Biochemist: Which surface does this nanobody cover on the conjugal transfer protein from Nocardioides albidus?

The target, possibly a single domain of that protein: MARHPATPTHLSDMQSRHMRITMKRRAWEAIRSEVAAAPDDLETGGILLGKDTNGGVTISVAGDPGPNAVHEPTRFLRDLNHAQRVAAAGWEHDQSVWVGEWHTHPRSNPVPSPIDIDSYLRHLADDELEFDCFISIIVSPSYEPAVAACWVVTRDAATLTPLTIESDTA

The starting nanobody: QVQLVESGGGLVQAGGSLRLSCAASRSIGGLFRLGWYRQAPGKQRELVADITSRGRTNYADSVKGRFTIARDNAKNTAYLQMNSLKPEDTAVYYCNARLRFPGNYSLWGQGTQVTVSS

The two are predicted to dock like this:
Amino acid sequence: MARHPATPTHLSDMQSRHMRITMKRRAWEAIRSEVAAAPDDLETGGILLGKDTNGGVTISVAGDPGPNAVHEPTRFLRDLNHAQRVAAAGWEHDQSVWVGEWHTHPRSNPVPSPIDIDSYLRHLADDELEFDCFISIIVSPSYEPAVAACWVVTRDAATLTPLTIESDTA
Amino acid sequence: QVQLVESGGGLVQAGGSLRLSCAASRSIGGLFRLGWYRQAPGKQRELVADITSRGRTNYADSVKGRFTIARDNAKNTAYLQMNSLKPEDTAVYYCNARLRFPGNYSLWGQGTQVTVSS
Repeated sequence: MARHPATPTHLSDMQSRHMRITMKRRAWEAIRSEVAAAPDDLETGGILLGKDTNGGVTISVAGDPGPNAVHEPTRFLRDLNHAQRVAAAGWEHDQSVWVGEWHTHPRSNPVPSPIDIDSYLRHLADDELEFDCFISIIVSPSYEPAVAACWVVTRDAATLTPLTIESDTA
Repeated sequence: QVQLVESGGGLVQAGGSLRLSCAASRSIGGLFRLGWYRQAPGKQRELVADITSRGRTNYADSVKGRFTIARDNAKNTAYLQMNSLKPEDTAVYYCNARLRFPGNYSLWGQGTQVTVSS
């Protein structure tokens, strides 16, 4: 078998459809830390910052929810002012930009709900944001071990996509 | 911090041309939308033209066919070519860069004056 990364359909014929998604280890550890600290029946989450890379997206920051986020059993609403501060800091640091979001499904599988999809479609439809795709990472902590799924969302589809965590480098 | 600095404004006769430039103090190649706005005395600031990261352009009806927006990401610069200028084009022109952030985030230049005399 050719591995998934070697196929031509991985890249450009539907930019988001077969993209490579990688995440810096520190961003992944930020997600794990927030999940461990959160009440086990309420959603938590934050924004994802990163950059387009050759054939994909590299995620460098996973934001925390902020003090004014809304945490419900089946809904997470980000603290917008906090998310903007996270985005501004990331951009000043390495010109990373908003590429997606992460959140938890405390009692369900890591599949986007209709509410999630509606939110992603609104971002994709916003001409001022110019998303080709929106990255959704959903964590289901009730599994043992906890399960995470990475979805590349376009106006046409949400595609389950492998997520590669980068090894730490000095 | 990134700053946007406009240049190329000035006084020009009706029917003349000017080319505005908007230079960024550091790379803006990842900025997703660049635009020019203008504000005449006593009026609200209005969009003149913008250009997406992929080069798709949009123009106010009042300037279509006369103005052309362009970007050169290698030089961190946006341009507005203004031809067939009219006195009603007299305004302060502002460059705007819009970053892909939650809730929208804009950088603005300090403005450059364009005055079109009859």

Structural biologist: It covers a helix face, the neighbouring strands and an acidic stretch. Every structure and binding effect here comes from computation, not measurement. Numbering runs sequentially along each chain, with no antibody scheme, and each variant is compared with the incumbent, the best design so far.

Biochemist: In the binder's CDR3, Gly103 grazes target Leu80 and Gln84, while Leu107 has no steady partner. Does Gly103 to Ala with Leu107 to Ile weaken or strengthen the association?

Structural biologist: It weakens it, by prediction. Ala103's backbone hydrogen-bonds to target Gln84, but binder Pro102 loses its own bond there, and Ile107 stays unengaged. Even a methyl group may shift this turn.

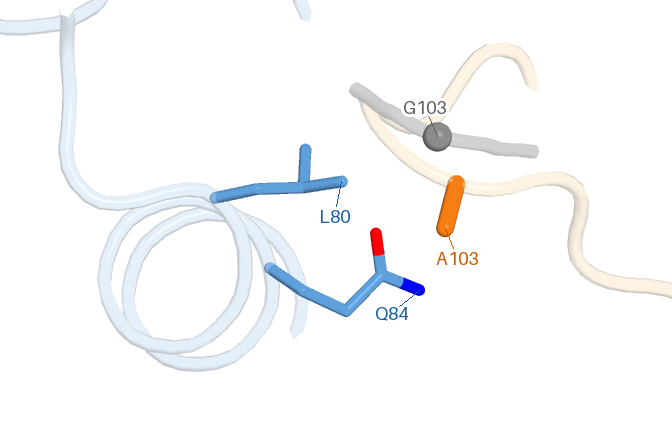
Gly103 to Ala beside target Leu80 and Gln84, with the old side chain gray, the new one orange and target residues blue. These views use one predicted model apiece and draw its polar contacts as dashes; a bond that most other predictions lack is treated as absent in the text.

Biochemist: Phe32 in CDR1 rests on target Glu130, and Phe101 in CDR3 on target Ala87, Ala88 and Trp91. If I drop Phe32 to Thr with Phe101 to Ala from the panel, do I miss a better binder?

Structural biologist: Yes, keep it; it is predicted to bind better and becomes the incumbent. Thr32 hydrogen-bonds to the backbone of target Glu128. Ala101 makes little contact, but binder Tyr105 and Leu107 now reach target Ala88 and Trp91, respectively. Less bulk may let CDR3 settle against the helix, though either substitution could be responsible.

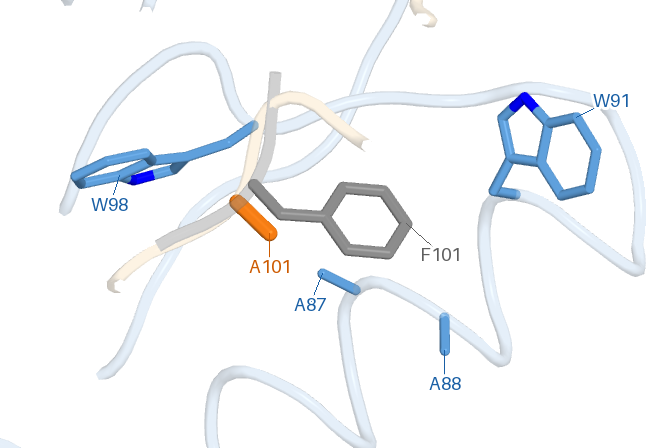
Phe101 to Ala, with target Ala87, Ala88, Trp91 and Trp98.

Biochemist: Gly29 in CDR1 bonds through its backbone to target Trp91, and Arg98 in CDR3 forms a salt bridge with target Glu128. Would Gly29 to Phe with Arg98 to His be a stronger or weaker candidate?

Structural biologist: Neither; it is modelled as equivalent, so the incumbent stays. Phe29 only brushes Trp91, while His98 hydrogen-bonds to Glu128, perhaps standing in for the salt bridge.

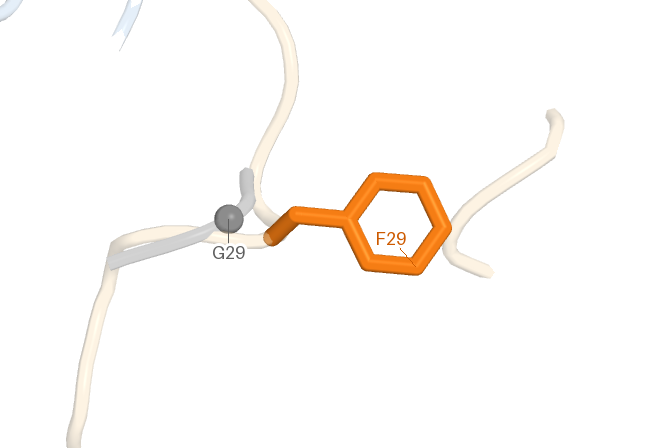
Gly29 to Phe, with no target residue near enough to draw.

Biochemist: In CDR3, Leu99 lies against target Trp91 and Tyr105 against target Ala88. Hypothetically, would Leu99 to Arg with Tyr105 to Asn make binding worse or better?

Structural biologist: Worse, in the prediction. Arg99 packs against Ala88 and Trp91, but Asn105 merely skims target Gln84. This nonpolar helix face probably prefers hydrophobic partners.

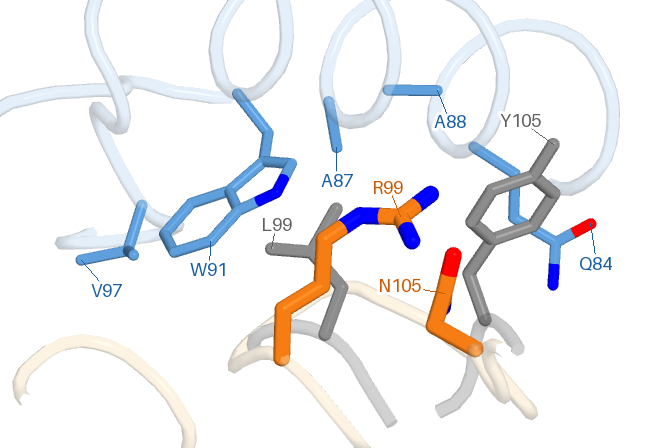
Leu99 to Arg and Tyr105 to Asn, with target Gln84, Ala88 and Trp91.

Biochemist: Ser27 in CDR1 lightly touches target Trp91 and Gln95, and binder Arg98 pairs with target Glu128. Does Ser27 to Trp with Arg98 to Leu weaken or strengthen the association?

Structural biologist: It does neither, as computed, and is not carried forward. Trp27 lies on Gln95 and Leu98 against Glu128. Either the salt bridge is dispensable or the new packing offsets its loss.

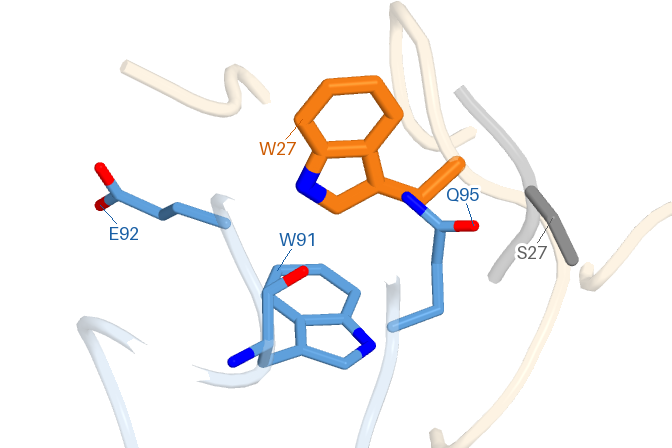
Ser27 to Trp, with target Trp91, Glu92 and Gln95.

Biochemist: In CDR1, Arg26 bonds to target Glu92's backbone and leans on target Gln95, while Arg33 forms a salt bridge with target Glu128. I'm tempted to drop Arg26 to Gln with Arg33 to Ala. Would I miss a better binder?

Structural biologist: Yes; predicted binding improves, making this the incumbent. Gln26 keeps the bond to Glu92, and Ala33 has no lasting contact. The contacts don't explain the gain.

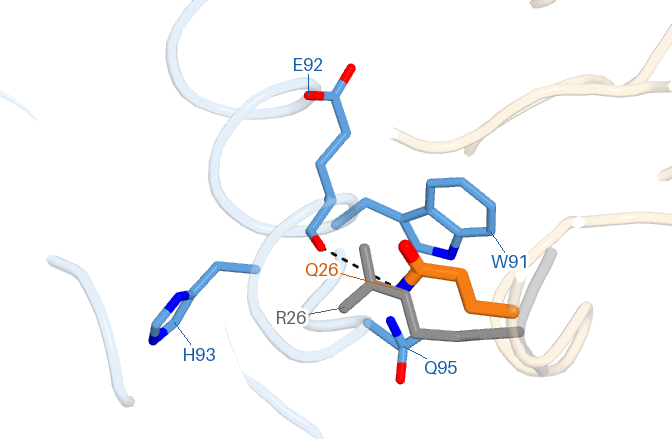
Arg26 to Gln, with target Trp91, Glu92, His93 and Gln95.

Biochemist: Arg54 in CDR2 engages target Glu130 and pairs with target Asp132. Pro102 in CDR3 nestles among target Ile47, Arg78, Ala83 and Trp98, its backbone bonding to Gln84. Would Arg54 to Lys with Pro102 to His be a stronger or weaker candidate?

Structural biologist: Far weaker, it seems, with no reliable binding arrangement predicted. Lysine preserves the charge, so I suspect histidine fits poorly into proline's niche, but the two effects aren't separated.

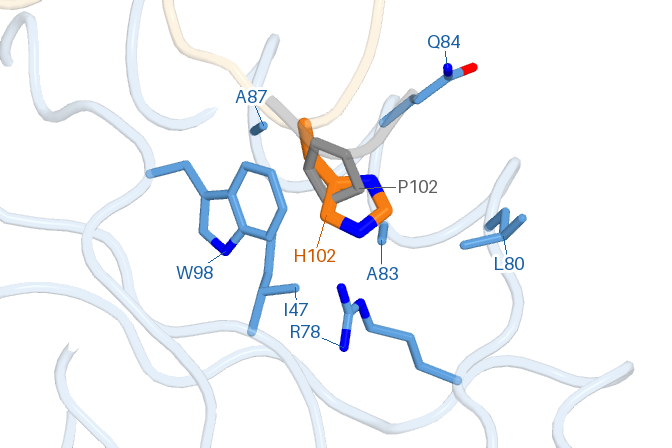
Pro102 to His, with target Ile47, Arg78, Ala83, Gln84 and Trp98.

Biochemist: Leu31 in CDR1 packs against target Trp91, and binder Gly103 skims target Leu80 and Gln84. Would Leu31 to Phe with Gly103 to Asn make binding worse or better?

Structural biologist: Worse, as modelled. Phe31 stays on Trp91, and Asn103 meets Leu80 and bonds to target Asn81 and Gln84. However, binder Val2, Arg100 and Pro102 each lose some packing, so the new bonds may come at the expense of the surrounding fit.

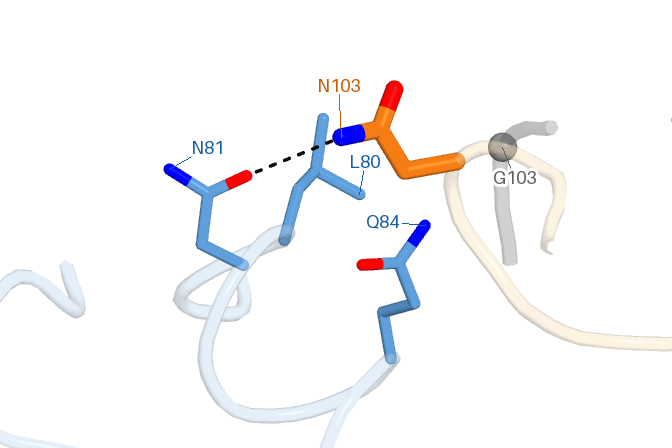
Gly103 to Asn, with target Leu80, Asn81 and Gln84.

Biochemist: Binder Gln26 bonds to target Glu92's backbone, and the backbone of Asn104 in CDR3 to target Gln84. Does Gln26 to Arg with Asn104 to Gly weaken or strengthen the association?

Structural biologist: Neither, by prediction, so the incumbent stands. Both bonds survive, suggesting that neither needs that particular side chain. Since restoring Arg26 has no apparent cost, Ala33 may account for the earlier gain, although Gly104 clouds the comparison.

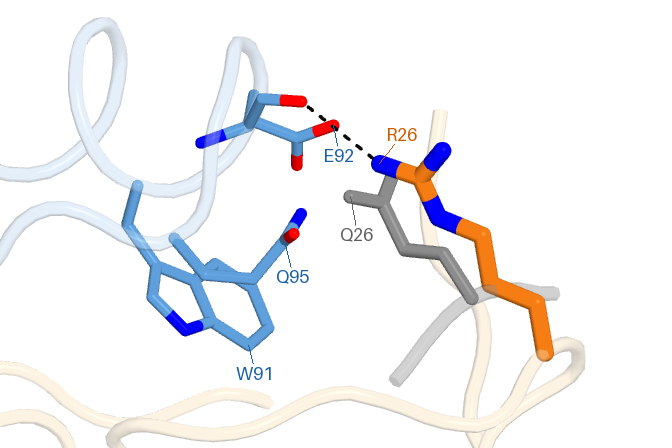
Gln26 to Arg, with target Trp91, Glu92 and Gln95.

Biochemist: Binder Ala101 grazes target Ala87, Trp98 and Leu129, while binder Pro102 fills its niche by target Ile47. Would dropping Ala101 to Ile with Pro102 to Phe mean missing a better binder?

Structural biologist: No, drop it; computed binding declines sharply, and no convincing complex emerges. The larger side chains probably crowd the site, and losing proline's ring may also loosen the loop.

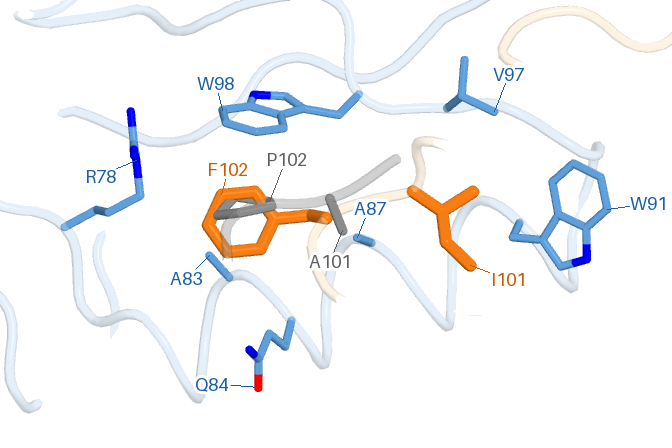
Pro102 to Phe and Ala101 to Ile, with target Arg78, Ala83, Ala87 and Trp98.

Biochemist: Gly30 in CDR1 brushes target Trp91 and Val97, and binder Asn104 has its backbone bond to target Gln84. Would Gly30 to Asn with Asn104 to Trp be a stronger or weaker candidate?

Structural biologist: Much weaker, the prediction suggests. Asn30 remains peripheral, while Trp104 keeps the bond and presses on target Glu128. Binder Asp50 now lies near that glutamate, so repulsion between the acids may contribute.

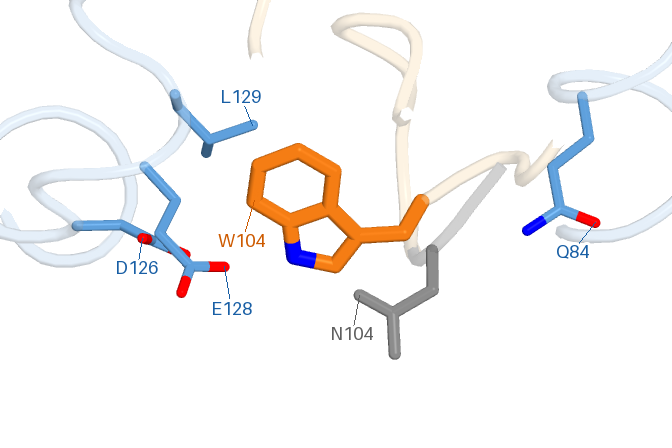
Asn104 to Trp, with target Gln84, Asp126, Glu128 and Leu129.

Biochemist: Binder Leu31 sits on target Trp91, and binder Gly103 just reaches target Leu80 and Gln84. Hypothetically, would Leu31 to Ile with Gly103 to Pro make binding worse or better?

Structural biologist: Far worse, as computed. Ile31 retains Trp91, and Pro103 packs against and bonds to Gln84, but binder Pro102 loses its bond there. Proline may forbid a backbone shape that glycine adopts easily.

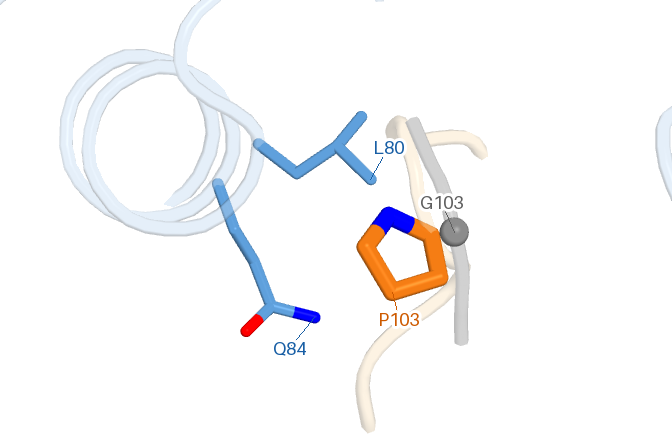
Gly103 to Pro, with target Leu80 and Gln84.

Biochemist: Binder Ala101 only skirts target Trp98, whereas binder Pro102 packs against it. Does Ala101 to Phe with Pro102 to Phe weaken or strengthen the association?

Structural biologist: It greatly weakens the predicted association, leaving no trustworthy contacts to read. The starting design accommodates Phe101, so I suspect chiefly the replacement of proline, or the combined bulk.

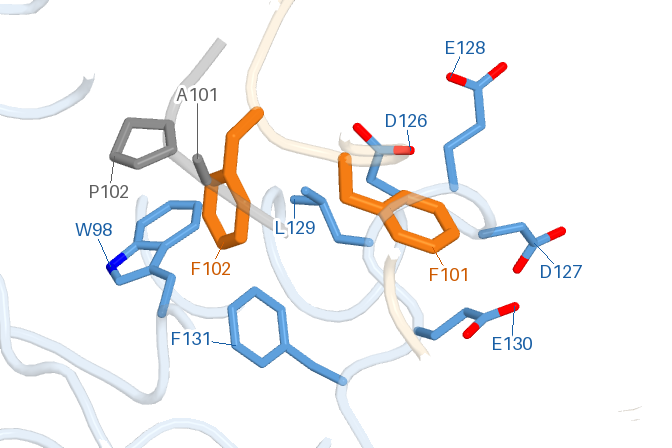
Pro102 to Phe and Ala101 to Phe, laid onto the earlier design's pose, with target Trp98, Glu128, Leu129 and Phe131.

Biochemist: Arg100 in CDR3 lies along target Val97, Leu129 and Phe131 and bonds to the backbones of target Trp98 and Glu130. Binder Leu31 covers target Trp91. If I drop Leu31 to Gly with Arg100 to Gln, do I miss a better binder?

Structural biologist: No; expected binding falls steeply. Gln100 holds on to Trp98 and Phe131 but loses the rest, and Gly31 gives up Trp91. Glutamine is probably too short to span arginine's site, and the missing leucine may add to the cost.

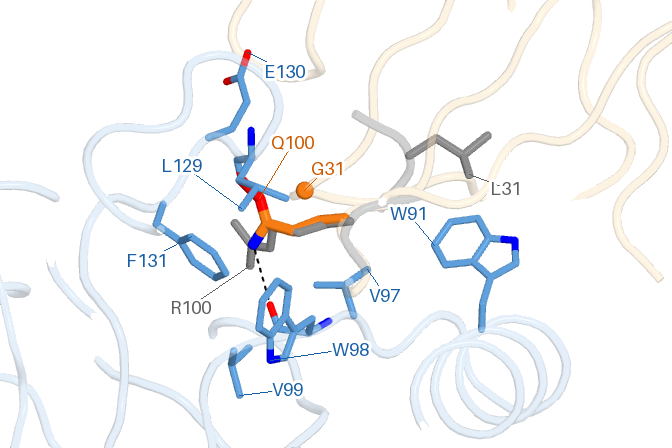
Arg100 to Gln and Leu31 to Gly, with target Trp91, Trp98, Glu130 and Phe131.

Biochemist: Binder Arg100 links the target backbone at Trp98 and Glu130, and binder Gly103 grazes target Gln84. Would Arg100 to His with Gly103 to Arg be a stronger or weaker candidate?

Structural biologist: Far weaker, by prediction, and the binder cannot be placed with confidence. Histidine presumably lacks the reach, while arginine may crowd the turn.

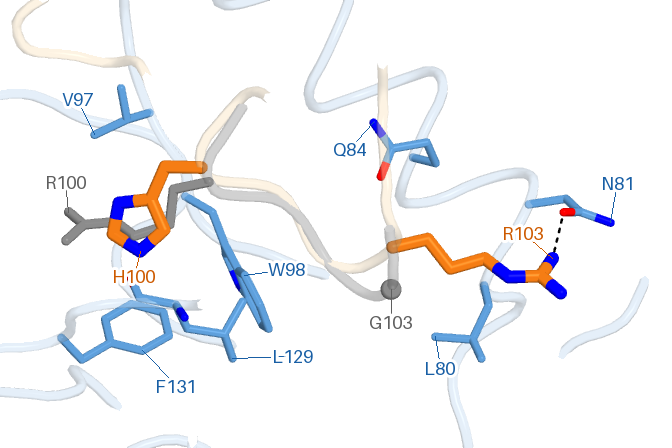
Arg100 to His and Gly103 to Arg, with target Leu80, Gln84, Trp98 and Phe131.

Biochemist: Binder Leu107 rests on target Trp91, and binder Arg100 on target Val97, Leu129 and Phe131. Would Arg100 to Gly with Leu107 to Ile make binding worse or better?

Structural biologist: Much worse, as modelled, with no dependable complex. Removing arginine's whole side chain seems a likelier cause than exchanging similar hydrophobic residues.

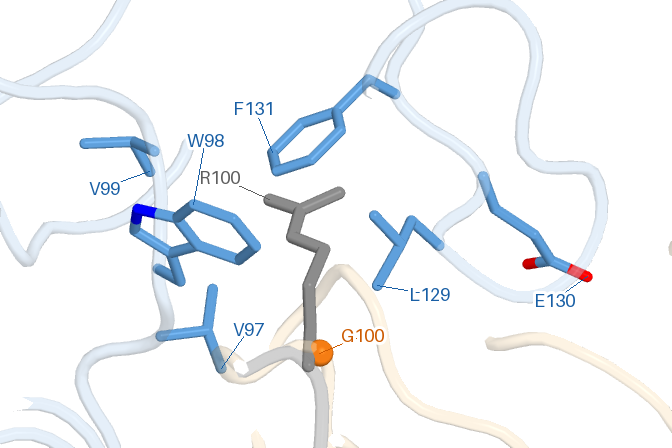
Arg100 to Gly, with target Val97, Trp98, Leu129, Glu130 and Phe131.

Biochemist: Binder Ala101 and Gly103 touch the target lightly, around its Ala87 and Gln84 respectively. Does Ala101 to Met with Gly103 to Tyr weaken or strengthen the association?

Structural biologist: It weakens it, in the prediction. Met101 reaches target Trp91 and Val97, and Tyr103 lies on Gln84. Yet binder Leu31 loses Trp91 and binder Arg100 loses Val97, so the added bulk appears to displace existing contacts.

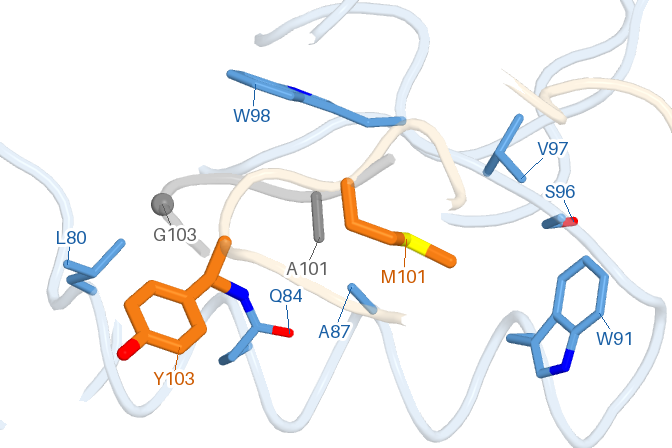
Ala101 to Met and Gly103 to Tyr, with target Gln84, Trp91 and Val97.

Biochemist: Binder Arg98 now only brushes target Glu128, and binder Ala101 skims target Ala87, Trp98 and Leu129. Would dropping Arg98 to Glu with Ala101 to Phe mean missing a better binder?

Structural biologist: No, drop it; predicted binding is far poorer, with no credible placement. Glu98 may repel Glu128, which the tolerated histidine and leucine would not, and Phe101 may undo the loop's closer fit.

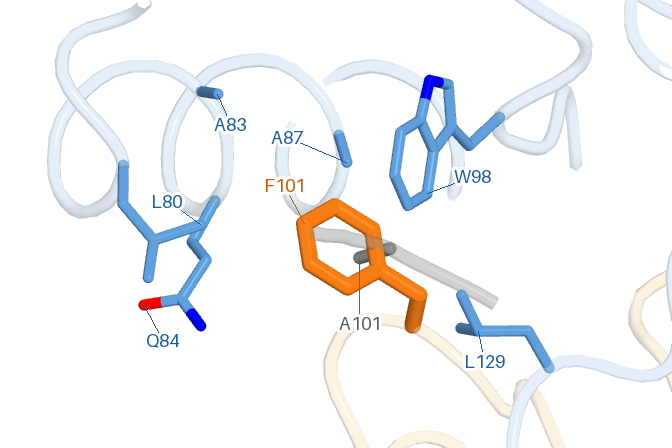
Ala101 to Phe, with target Gln84, Ala87, Trp98 and Leu129.

Biochemist: Which design comes out best overall?

Structural biologist: The one carrying Arg26 to Gln, Phe32 to Thr, Arg33 to Ala and Phe101 to Ala. It is predicted to bind better than the start, with moderate confidence in its interface.

Its sequence: QVQLVESGGGLVQAGGSLRLSCAASQSIGGLTALGWYRQAPGKQRELVADITSRGRTNYADSVKGRFTIARDNAKNTAYLQMNSLKPEDTAVYYCNARLRAPGNYSLWGQGTQVTVSS

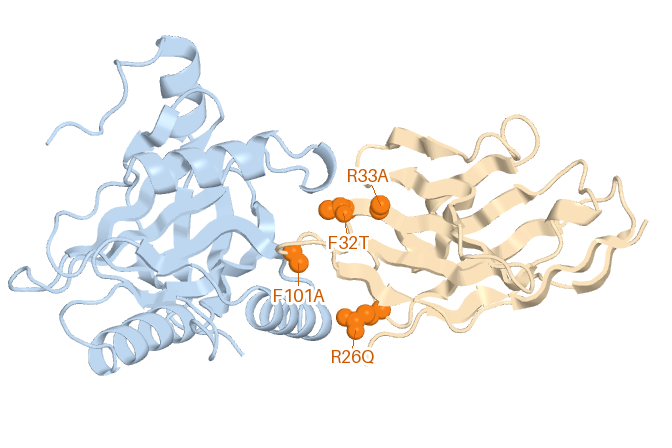
The final complex, with the target pale blue, the binder pale orange and side chains that differ from the start as orange spheres.

Biochemist: So what does this target want from a binder?

Structural biologist: The predictions favor a CDR3 with long Arg100 reaching the target backbone at Trp98 and Glu130, compact Pro102 tucked beside target Ile47 and Ala83, and small Ala101 and Gly103 around the proline. They also favor hydrophobic binder residues, Leu31, Leu99, Tyr105 and Leu107, over the target helix bearing Ala88 and Trp91. Binder Ser53 and Arg54 supply hydrogen bonds and positive charge to target Glu130 and Asp132.

Because the substitutions come in pairs, individual roles remain inferences. Still, the predictions argue against replacing binder Arg100, Pro102 or Gly103, adding bulk at binder positions 101 or 104, or bringing an acid near target Glu128. A salt bridge to that glutamate seems optional, and preserving the fit of CDR3 appears to matter more than adding contacts.